# Minibinder design against an archaeal ferredoxin

Target, ferredoxin from Archaea: MHEWECTGFFTPEIDLDKLKKKGKILVIECPQRIPCDVCREVCPTNAIIMEKISDVPTLNEEKCVLCLKCVENCPGLAIFLLGVEGEKGYMVVPYEFLPIPKEGDEVKVLDRKGKEVGRGIVKEVRMGDTPLVKVEFSPDILKEARGFKT

Starting minibinder: AVLEQAIAKARELLEENPKRLRTIRIRVGDAQIKVPYLPRSRSVVLRIRNPQAGEDVLLFVTPEGELVEVVRQLDPDRGRPVLVRRVRRRLTAA

Here is the predicted structure of the unmutated complex.
Amino acid sequence: MHEWECTGFFTPEIDLDKLKKKGKILVIECPQRIPCDVCREVCPTNAIIMEKISDVPTLNEEKCVLCLKCVENCPGLAIFLLGVEGEKGYMVVPYEFLPIPKEGDEVKVLDRKGKEVGRGIVKEVRMGDTPLVKVEFSPDILKEARGFKT
Amino acid sequence: AVLEQAIAKARELLEENPKRLRTIRIRVGDAQIKVPYLPRSRSVVLRIRNPQAGEDVLLFVTPEGELVEVVRQLDPDRGRPVLVRRVRRRLTAA
Repeated sequence: MHEWECTGFFTPEIDLDKLKKKGKILVIECPQRIPCDVCREVCPTNAIIMEKISDVPTLNEEKCVLCLKCVENCPGLAIFLLGVEGEKGYMVVPYEFLPIPKEGDEVKVLDRKGKEVGRGIVKEVRMGDTPLVKVEFSPDILKEARGFKT
Repeated sequence: AVLEQAIAKARELLEENPKRLRTIRIRVGDAQIKVPYLPRSRSVVLRIRNPQAGEDVLLFVTPEGELVEVVRQLDPDRGRPVLVRRVRRRLTAA
């Protein structure tokens, strides 16, 4: 029995060399044992691959245009953007709690289990049905950063 | 009662509106049910948020009658909802 089947957490290893070369990557952390294809359905370039509705989604990075529609629409909040800018790391994550943070706010950066792994600064907030929040942090926590709290 | 109403609405949506053009929002007491626009999906996804109870429920319903319920506790201190249970069952025709 995989750990995620008991806890609901699935945290695959991040390839930092790929991230550094590409500047930003889409991370899909859905272990998929449910009949859900939302991410595949909202993808405008058919970059998300699922043979059957319960398959684990995978990404064709050549087709992905990083539009973040899958991030915004995933009902499980399992998809996010991870990137580097200059000497900083950042993430773009969905955030469904209130109050919605504002640009400039200092936040606590959390791993997938909710443990604080560092501090970050909110750089951008895109409002919508599910707000997307860009948080900048030290590149030392790129492998761990998965969310934040205020 | 909220779960049963959400399932009934999902069945109605699968039969009535195969080309759904927008997210449908339904209010049942203090709970909000969202049905996202997924015109080509073979399943219906319902998100049921009850902030008064601190719950966030996802329902996945297929045309074959499979139902998966994912119940999560809202926990802003963890920055995400926390899994409480996941239940699979077959919807009965009755």

All structures and binding effects described here came from computational prediction, and none was measured.

## Strands 4 to 6 and the target's Q32–C36 loop

Design 1 changed K to Y at position 34, F to Y at position 60 and R to Y at position 80, and was expected to be a much weaker binder than the starting sequence. Binder K34 (strand 2) had grazed target D129, F60 (strand 4) had rested on target I34, P35 and C36, and R80 (strand 6) had faced the like charge of target R112. The variant could not be placed reliably on the target, so there were no new contacts to explain the loss.

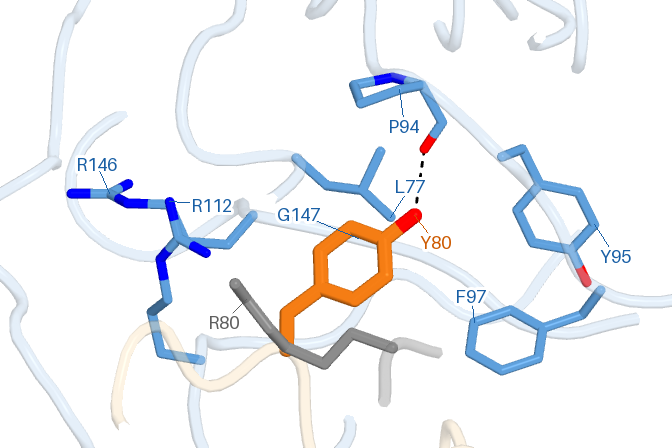
R to Y at position 80 near target F97, R112 and R146, with the old side chain in gray, the new one in orange and target residues in blue. Throughout, dashed lines are the polar contacts of just the one model drawn; a bond that most other predictions lack is treated as absent in the text.

Design 2 combined R to Q at position 49, F to Q at position 60 and D to G at position 75. It too was predicted to bind much more weakly, and its placement was uncertain. Binder R49 (strand 3) had formed a salt bridge with target E96, while D75 (strand 5) had only brushed target F97. Removing the charge at 49 or the nonpolar ring at 60 could each have been costly. The starting sequence remained the parent sequence.

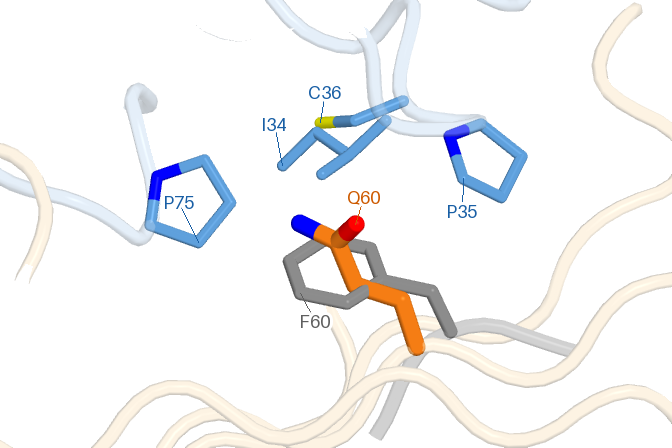
F to Q at position 60, with target I34, P35, C36 and P75.

Design 3, with Q to R at position 73 and V to R at position 84, was expected to bind about as well as the parent sequence. These positions, on strands 5 and 6, had no lasting contact with the target before or after, which probably explains the indifference. Neither mutation was kept.

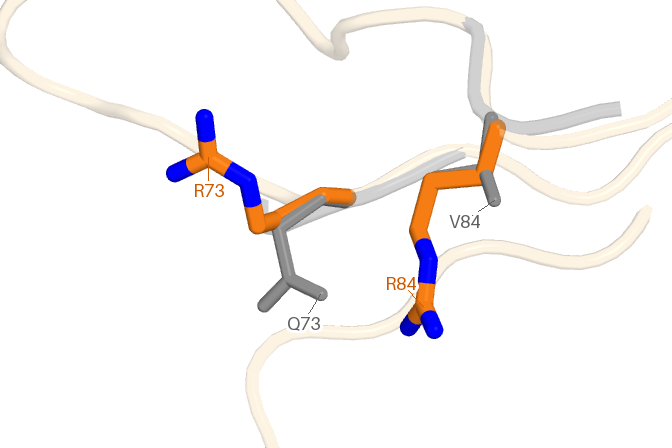
Q to R at position 73 and V to R at position 84, with no target residue near enough to be drawn.

Design 4 introduced V to N at position 70 and T to P at position 92, giving an expected stronger binder. On strand 5, V70 had made no persistent contact, whereas the N70 amide hydrogen-bonded to target Q32, as did binder R86. Loop position 92 stayed out of the interface. Binder R49 lost its hydrogen bond to the target E96 backbone, and binder L74 left target F97. Polar pairing with Q32 was a plausible source of the gain, though it was not tested alone. Both mutations entered the parent sequence.

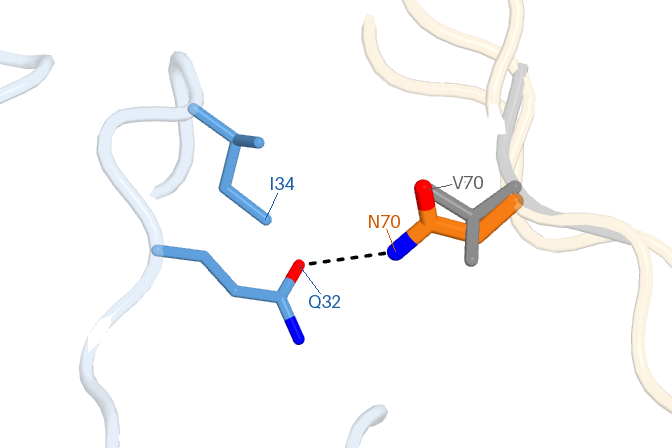
V to N at position 70, beside target Q32 and I34.

## The face opposite target V38, P75 and E96

Design 5 carried L to M at position 38, S to M at position 41 and L to F at position 58. The prediction was a weaker binder, and it was dropped. Binder M38 (strand 2) still touched target V38, and F58 (strand 4) still touched target P75. In the binder loop, however, M41 could not replace the hydrogen bond from the S41 hydroxyl to target D37. Binder R42 picked up a salt bridge to D37 but also approached the positive target R40, and binder V45 lost contact with target P75, perhaps crowded by the larger F58.

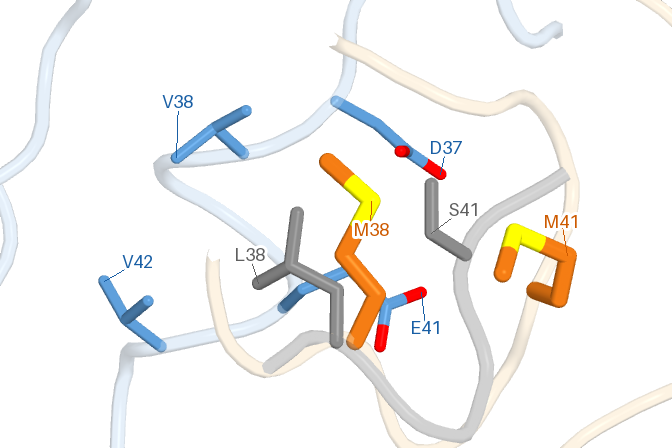
L to M at position 38 and S to M at position 41, with target D37, V38, E41 and V42.

Design 6 changed K to V at position 34, R to K at position 47 and R to K at position 49, and was expected to be a stronger binder. Both strand 3 lysines preserved the arginines' salt bridges to target E96. K47 also lay against target P75 and hydrogen-bonded to its backbone, while K49 reached the backbone of target D129. Binder V34 gave up a marginal contact with D129, and binder L21 met target E41. The slimmer lysines may have found backbone oxygens more easily while retaining the charge. This became the parent sequence.

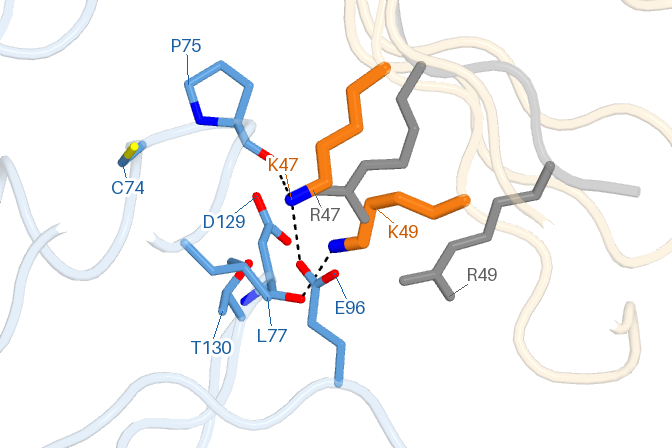
R to K at positions 47 and 49, with target P75, E96, D129 and T130.

Design 7 paired P to L at position 36 with L to N at position 58, and a much stronger binder was expected. On strand 2, P36 had hardly reached target V38, but L36 settled against it. Binder N58 kept the leucine's contact with target P75 and added a hydrogen bond to its backbone. Binder K47 exchanged its bonds to target P75 and E96 for one to the target N73 backbone. Binder R25 and V34 pressed against target D129, although K49 lost its hydrogen bond there. Better nonpolar cover of V38 and an amide suited to exposed backbone could both have helped, and both mutations were carried forward.

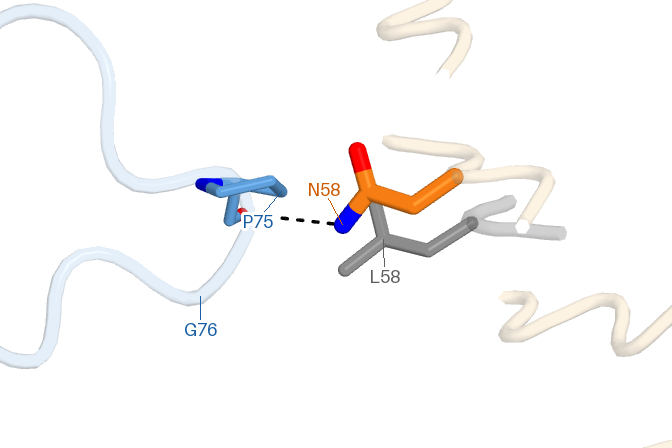
L to N at position 58, next to target P75 and G76.

Design 8, with D to N at position 56 and V to R at position 84, was expected to be a far weaker binder than this new parent sequence. Locally the changes looked attractive: N56 (strand 4) replaced a like-charge approach to target E96 with a hydrogen bond, and the R84 backbone bonded to target Q32. But the binder shifted, separating its V45 from target V38, its K47 from target N73 and its F60 from target P75. New salt bridges elsewhere apparently did not compensate, and the design was discarded.

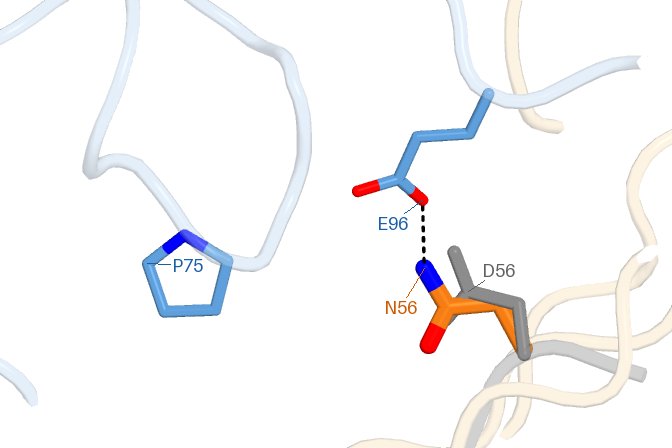
D to N at position 56, with target P75 and E96.

Design 9 made three aromatic mutations, S to Y at position 41, F to W at position 60 and L to Y at position 74. Predicted binding fell sharply, so none was kept. Binder S41 had bonded to target D37 and touched target I53, F60 had spanned target I34–C36 and P75, and L74 (strand 5) had leaned on target E96 and F97. The bulkier side chains may not have fitted, but no dependable complex emerged to check this.

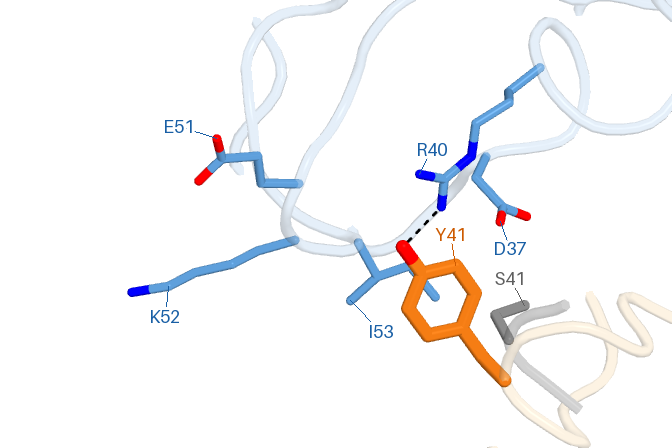
S to Y at position 41, near target D37, R40 and I53.

Design 10 changed R to A at position 25, V to L at position 45 and K to R at position 47. It was set aside as a much weaker predicted binder. Alanine removed the strand 1 salt bridge to target D129, and binder V34 also lost touch with that residue. On strand 3, L45 retained target P75 but not V38, while R47 traded the bond to the target N73 backbone for a salt bridge to target E96. Loosening at both D129 and V38 was a likely cause.

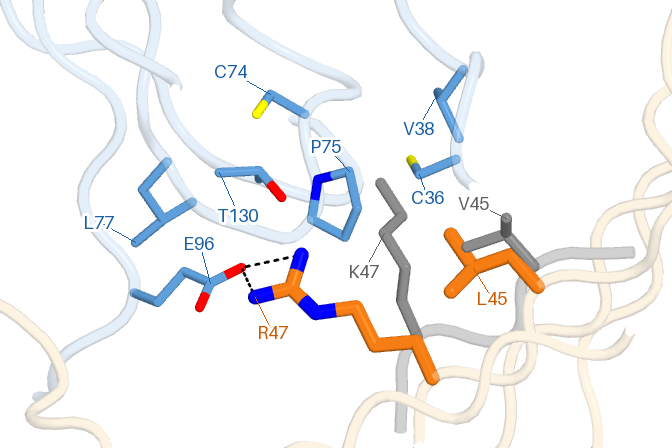
K to R at position 47 and V to L at position 45, with target V38, P75 and E96.

## The binder loop facing target R40 and E41

Design 11 combined R to Y at position 40, D to Y at position 56 and F to I at position 60, with essentially no change in expected binding. Binder Y40 shed both the repulsion from target R40 and the salt bridge to target E41, but kept a backbone hydrogen bond to E41. Binder Y56 exchanged its unfavorable approach to target E96 for contacts with target P75 and L77. The smaller I60 held target I34 and P35 but lost C36 and P75. Gains and losses may have cancelled, and the parent sequence stood.

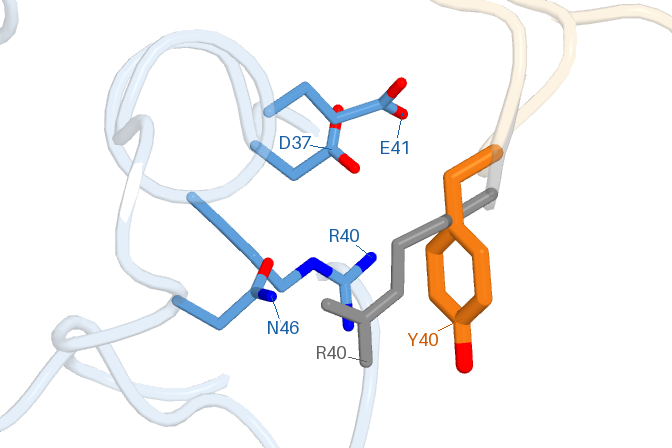
R to Y at position 40, with target D37, R40, E41 and N46.

Design 12 carried V to I at position 34, R to L at position 40 and R to N at position 72. Its predicted binding also matched the parent sequence, which was retained. Binder I34 touched target D129 as valine had. Binder L40 kept the backbone bond to target E41, suggesting again that the charge at this position was dispensable. On strand 5, N72 lost the arginine's hydrogen bonds to the backbone of target P75 and G76, while binder S41 gained bonds to target E41.

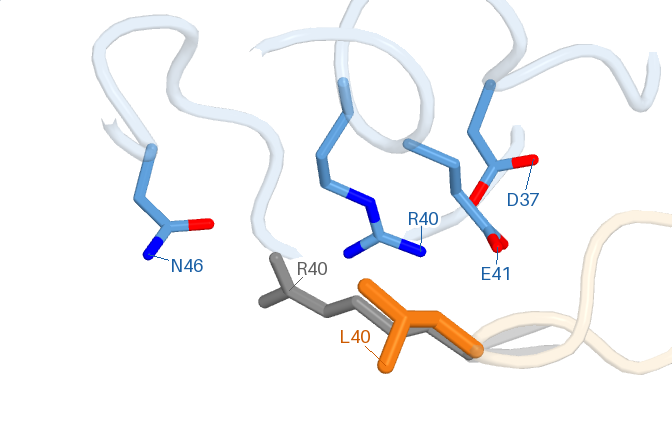
L in place of R at position 40, near target R40 and E41.

## The flanks near target D129, Q32 and F97

Design 13 introduced V to R at position 34 and V to R at position 84, and was expected to be a much weaker binder. Binder R34 added a salt bridge to target D129 and a hydrogen bond to target T130, while R84 made no lasting contact. The binder nevertheless moved, and its K47, P51 and F60 lost their respective holds on target N73, L98 and P75. As in design 8, a favorable local pairing seemed unable to offset a changed overall fit. Neither mutation was adopted.

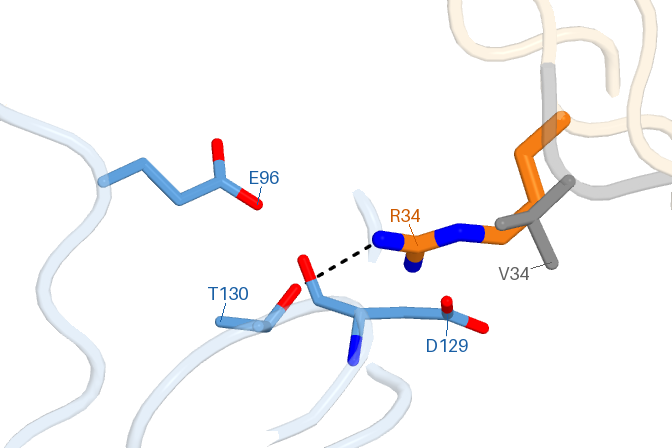
V to R at position 34, with target E96, D129 and T130.

Design 14 changed L to I at position 83 and V to R at position 84, both on strand 6. Again a far weaker binder was predicted, and the parent sequence stayed. I83 newly touched target W4 and Q32, and R84 remained unengaged. Binder R25 and V34 lost their close packing with target D129, and K47 its bond to target N73. R84 had now appeared in three large losses, but always with another mutation, and it had been tolerated in design 3 on an earlier parent sequence. The contacts did not establish its role.

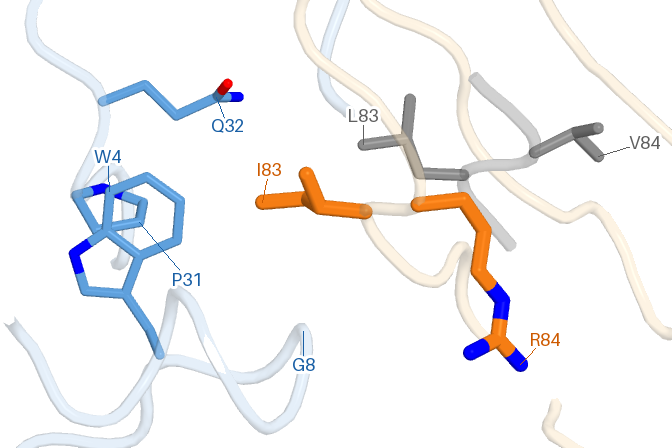
L to I at position 83 and V to R at position 84, near target W4, P31 and Q32.

Design 15, with L to M at position 74 and R to Y at position 86, was expected to be a weaker binder and was not kept. Binder M74 held target F97 but no longer E96. On strand 6, Y86 rested on target I34, which arginine had only skimmed. The packing at target D129 and the bond from binder K47 to target N73 disappeared here too, possibly outweighing the new aromatic contact.

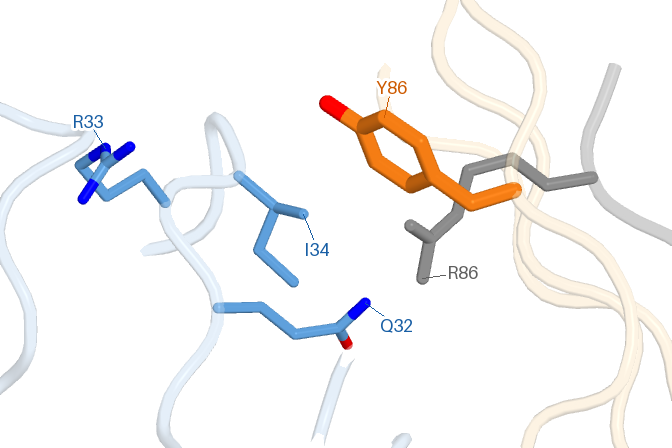
R to Y at position 86, with target Q32, R33 and I34.

Design 16 paired K to E at position 49 with R to Q at position 88. Expected binding weakened, and both were rejected. Binder K49 had formed a salt bridge with target E96 and a hydrogen bond with target T130, whereas E49 set negative charge against E96. The shorter Q88 (strand 6) lost the hydrogen bond to the target R33 backbone. Either change could account for the decline, which came despite a new salt bridge from binder R72 to E96.

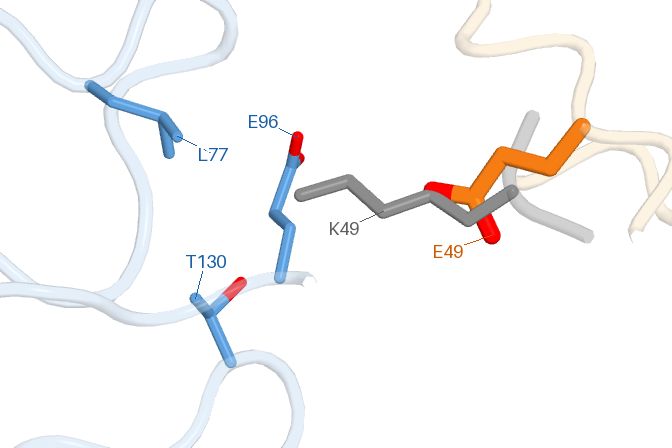
K to E at position 49, with target L77, E96 and T130.

Design 17 changed L to M at position 74 and G to F at position 79, producing a much weaker predicted binder that was dropped. Binder L74 had touched target E96 and F97, and G79 (strand 6) had sat just within reach of target F97, L110 and F148. No trustworthy placement was found for the variant. Since M74 had allowed one in design 15, the suspicion was that a phenyl ring did not fit where glycine had been.

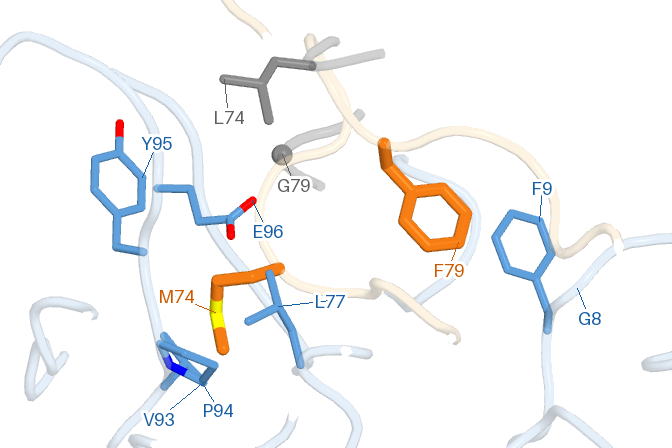
L to M at position 74 and G to F at position 79, overlaid on the parent sequence's pose near target F9, L77, Y95 and E96.

Design 18 combined E to L at position 66 and R to E at position 72, and was expected to be neither a stronger nor a weaker binder. Both lay on strand 5. Position 66 only grazed target P35 with either side chain. Binder E72 lost the backbone bonds to target P75 and G76, which, together with design 12, suggested they were not essential. The salt bridge to target E96 passed from binder K49 to K47. The parent sequence was unchanged.

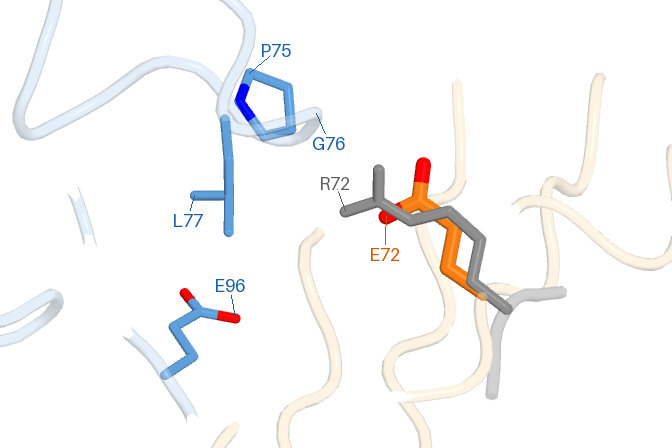
R to E at position 72, with target P75, G76, L77 and E96.

## The whole interface

Design 7 was the best overall, with a confidently modelled interface, and was expected to be a much stronger binder than the starting sequence. It carried N70 and P92 from design 4, V34, K47 and K49 from design 6, and its own L36 and N58.

Final sequence: AVLEQAIAKARELLEENPKRLRTIRIRVGDAQIVVLYLPRSRSVVLKIKNPQAGEDVNLFVTPEGELVENVRQLDPDRGRPVLVRRVRRRLPAA

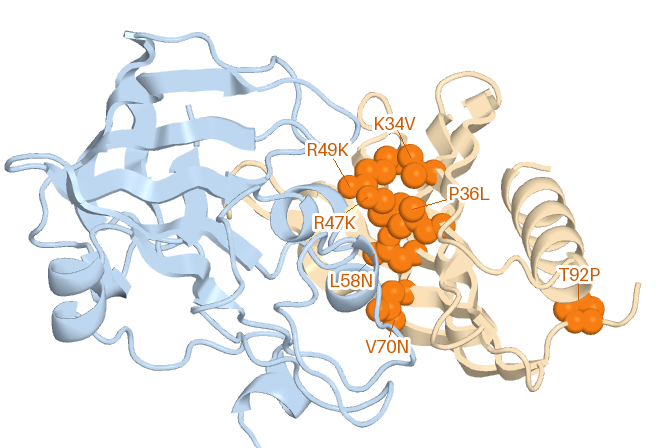
The final complex, with the target in pale blue, the binder in pale orange and side chains that differ from the start as orange spheres.

Mutations always came in groups, so preferences at single positions remained inferences. The predictions favored a nonpolar core, with binder L36, L38 and V45 against target V38, and F60 over target I34–C36 and P75. Isoleucine at 60 was tolerated in one combination. Around this core they favored polar groups able to reach the target's backbone, notably binder N58 at P75 and K47 at N73, along with a small hydrogen-bonding residue at 41 for target D37.

The target's acidic patch was best served by positive charge, with binder K49 at E96 and R25 at D129, and a compact nonpolar side chain at 34. Binder positions 40, 66 and 72 appeared permissive. The predictions argued against negative charge at 49, added bulk at 41, 60 or 79, and arginine at 84 in the later parent sequence. They also disfavored new local contacts that came at the price of shifting the binder away from target V38, P75 or D129.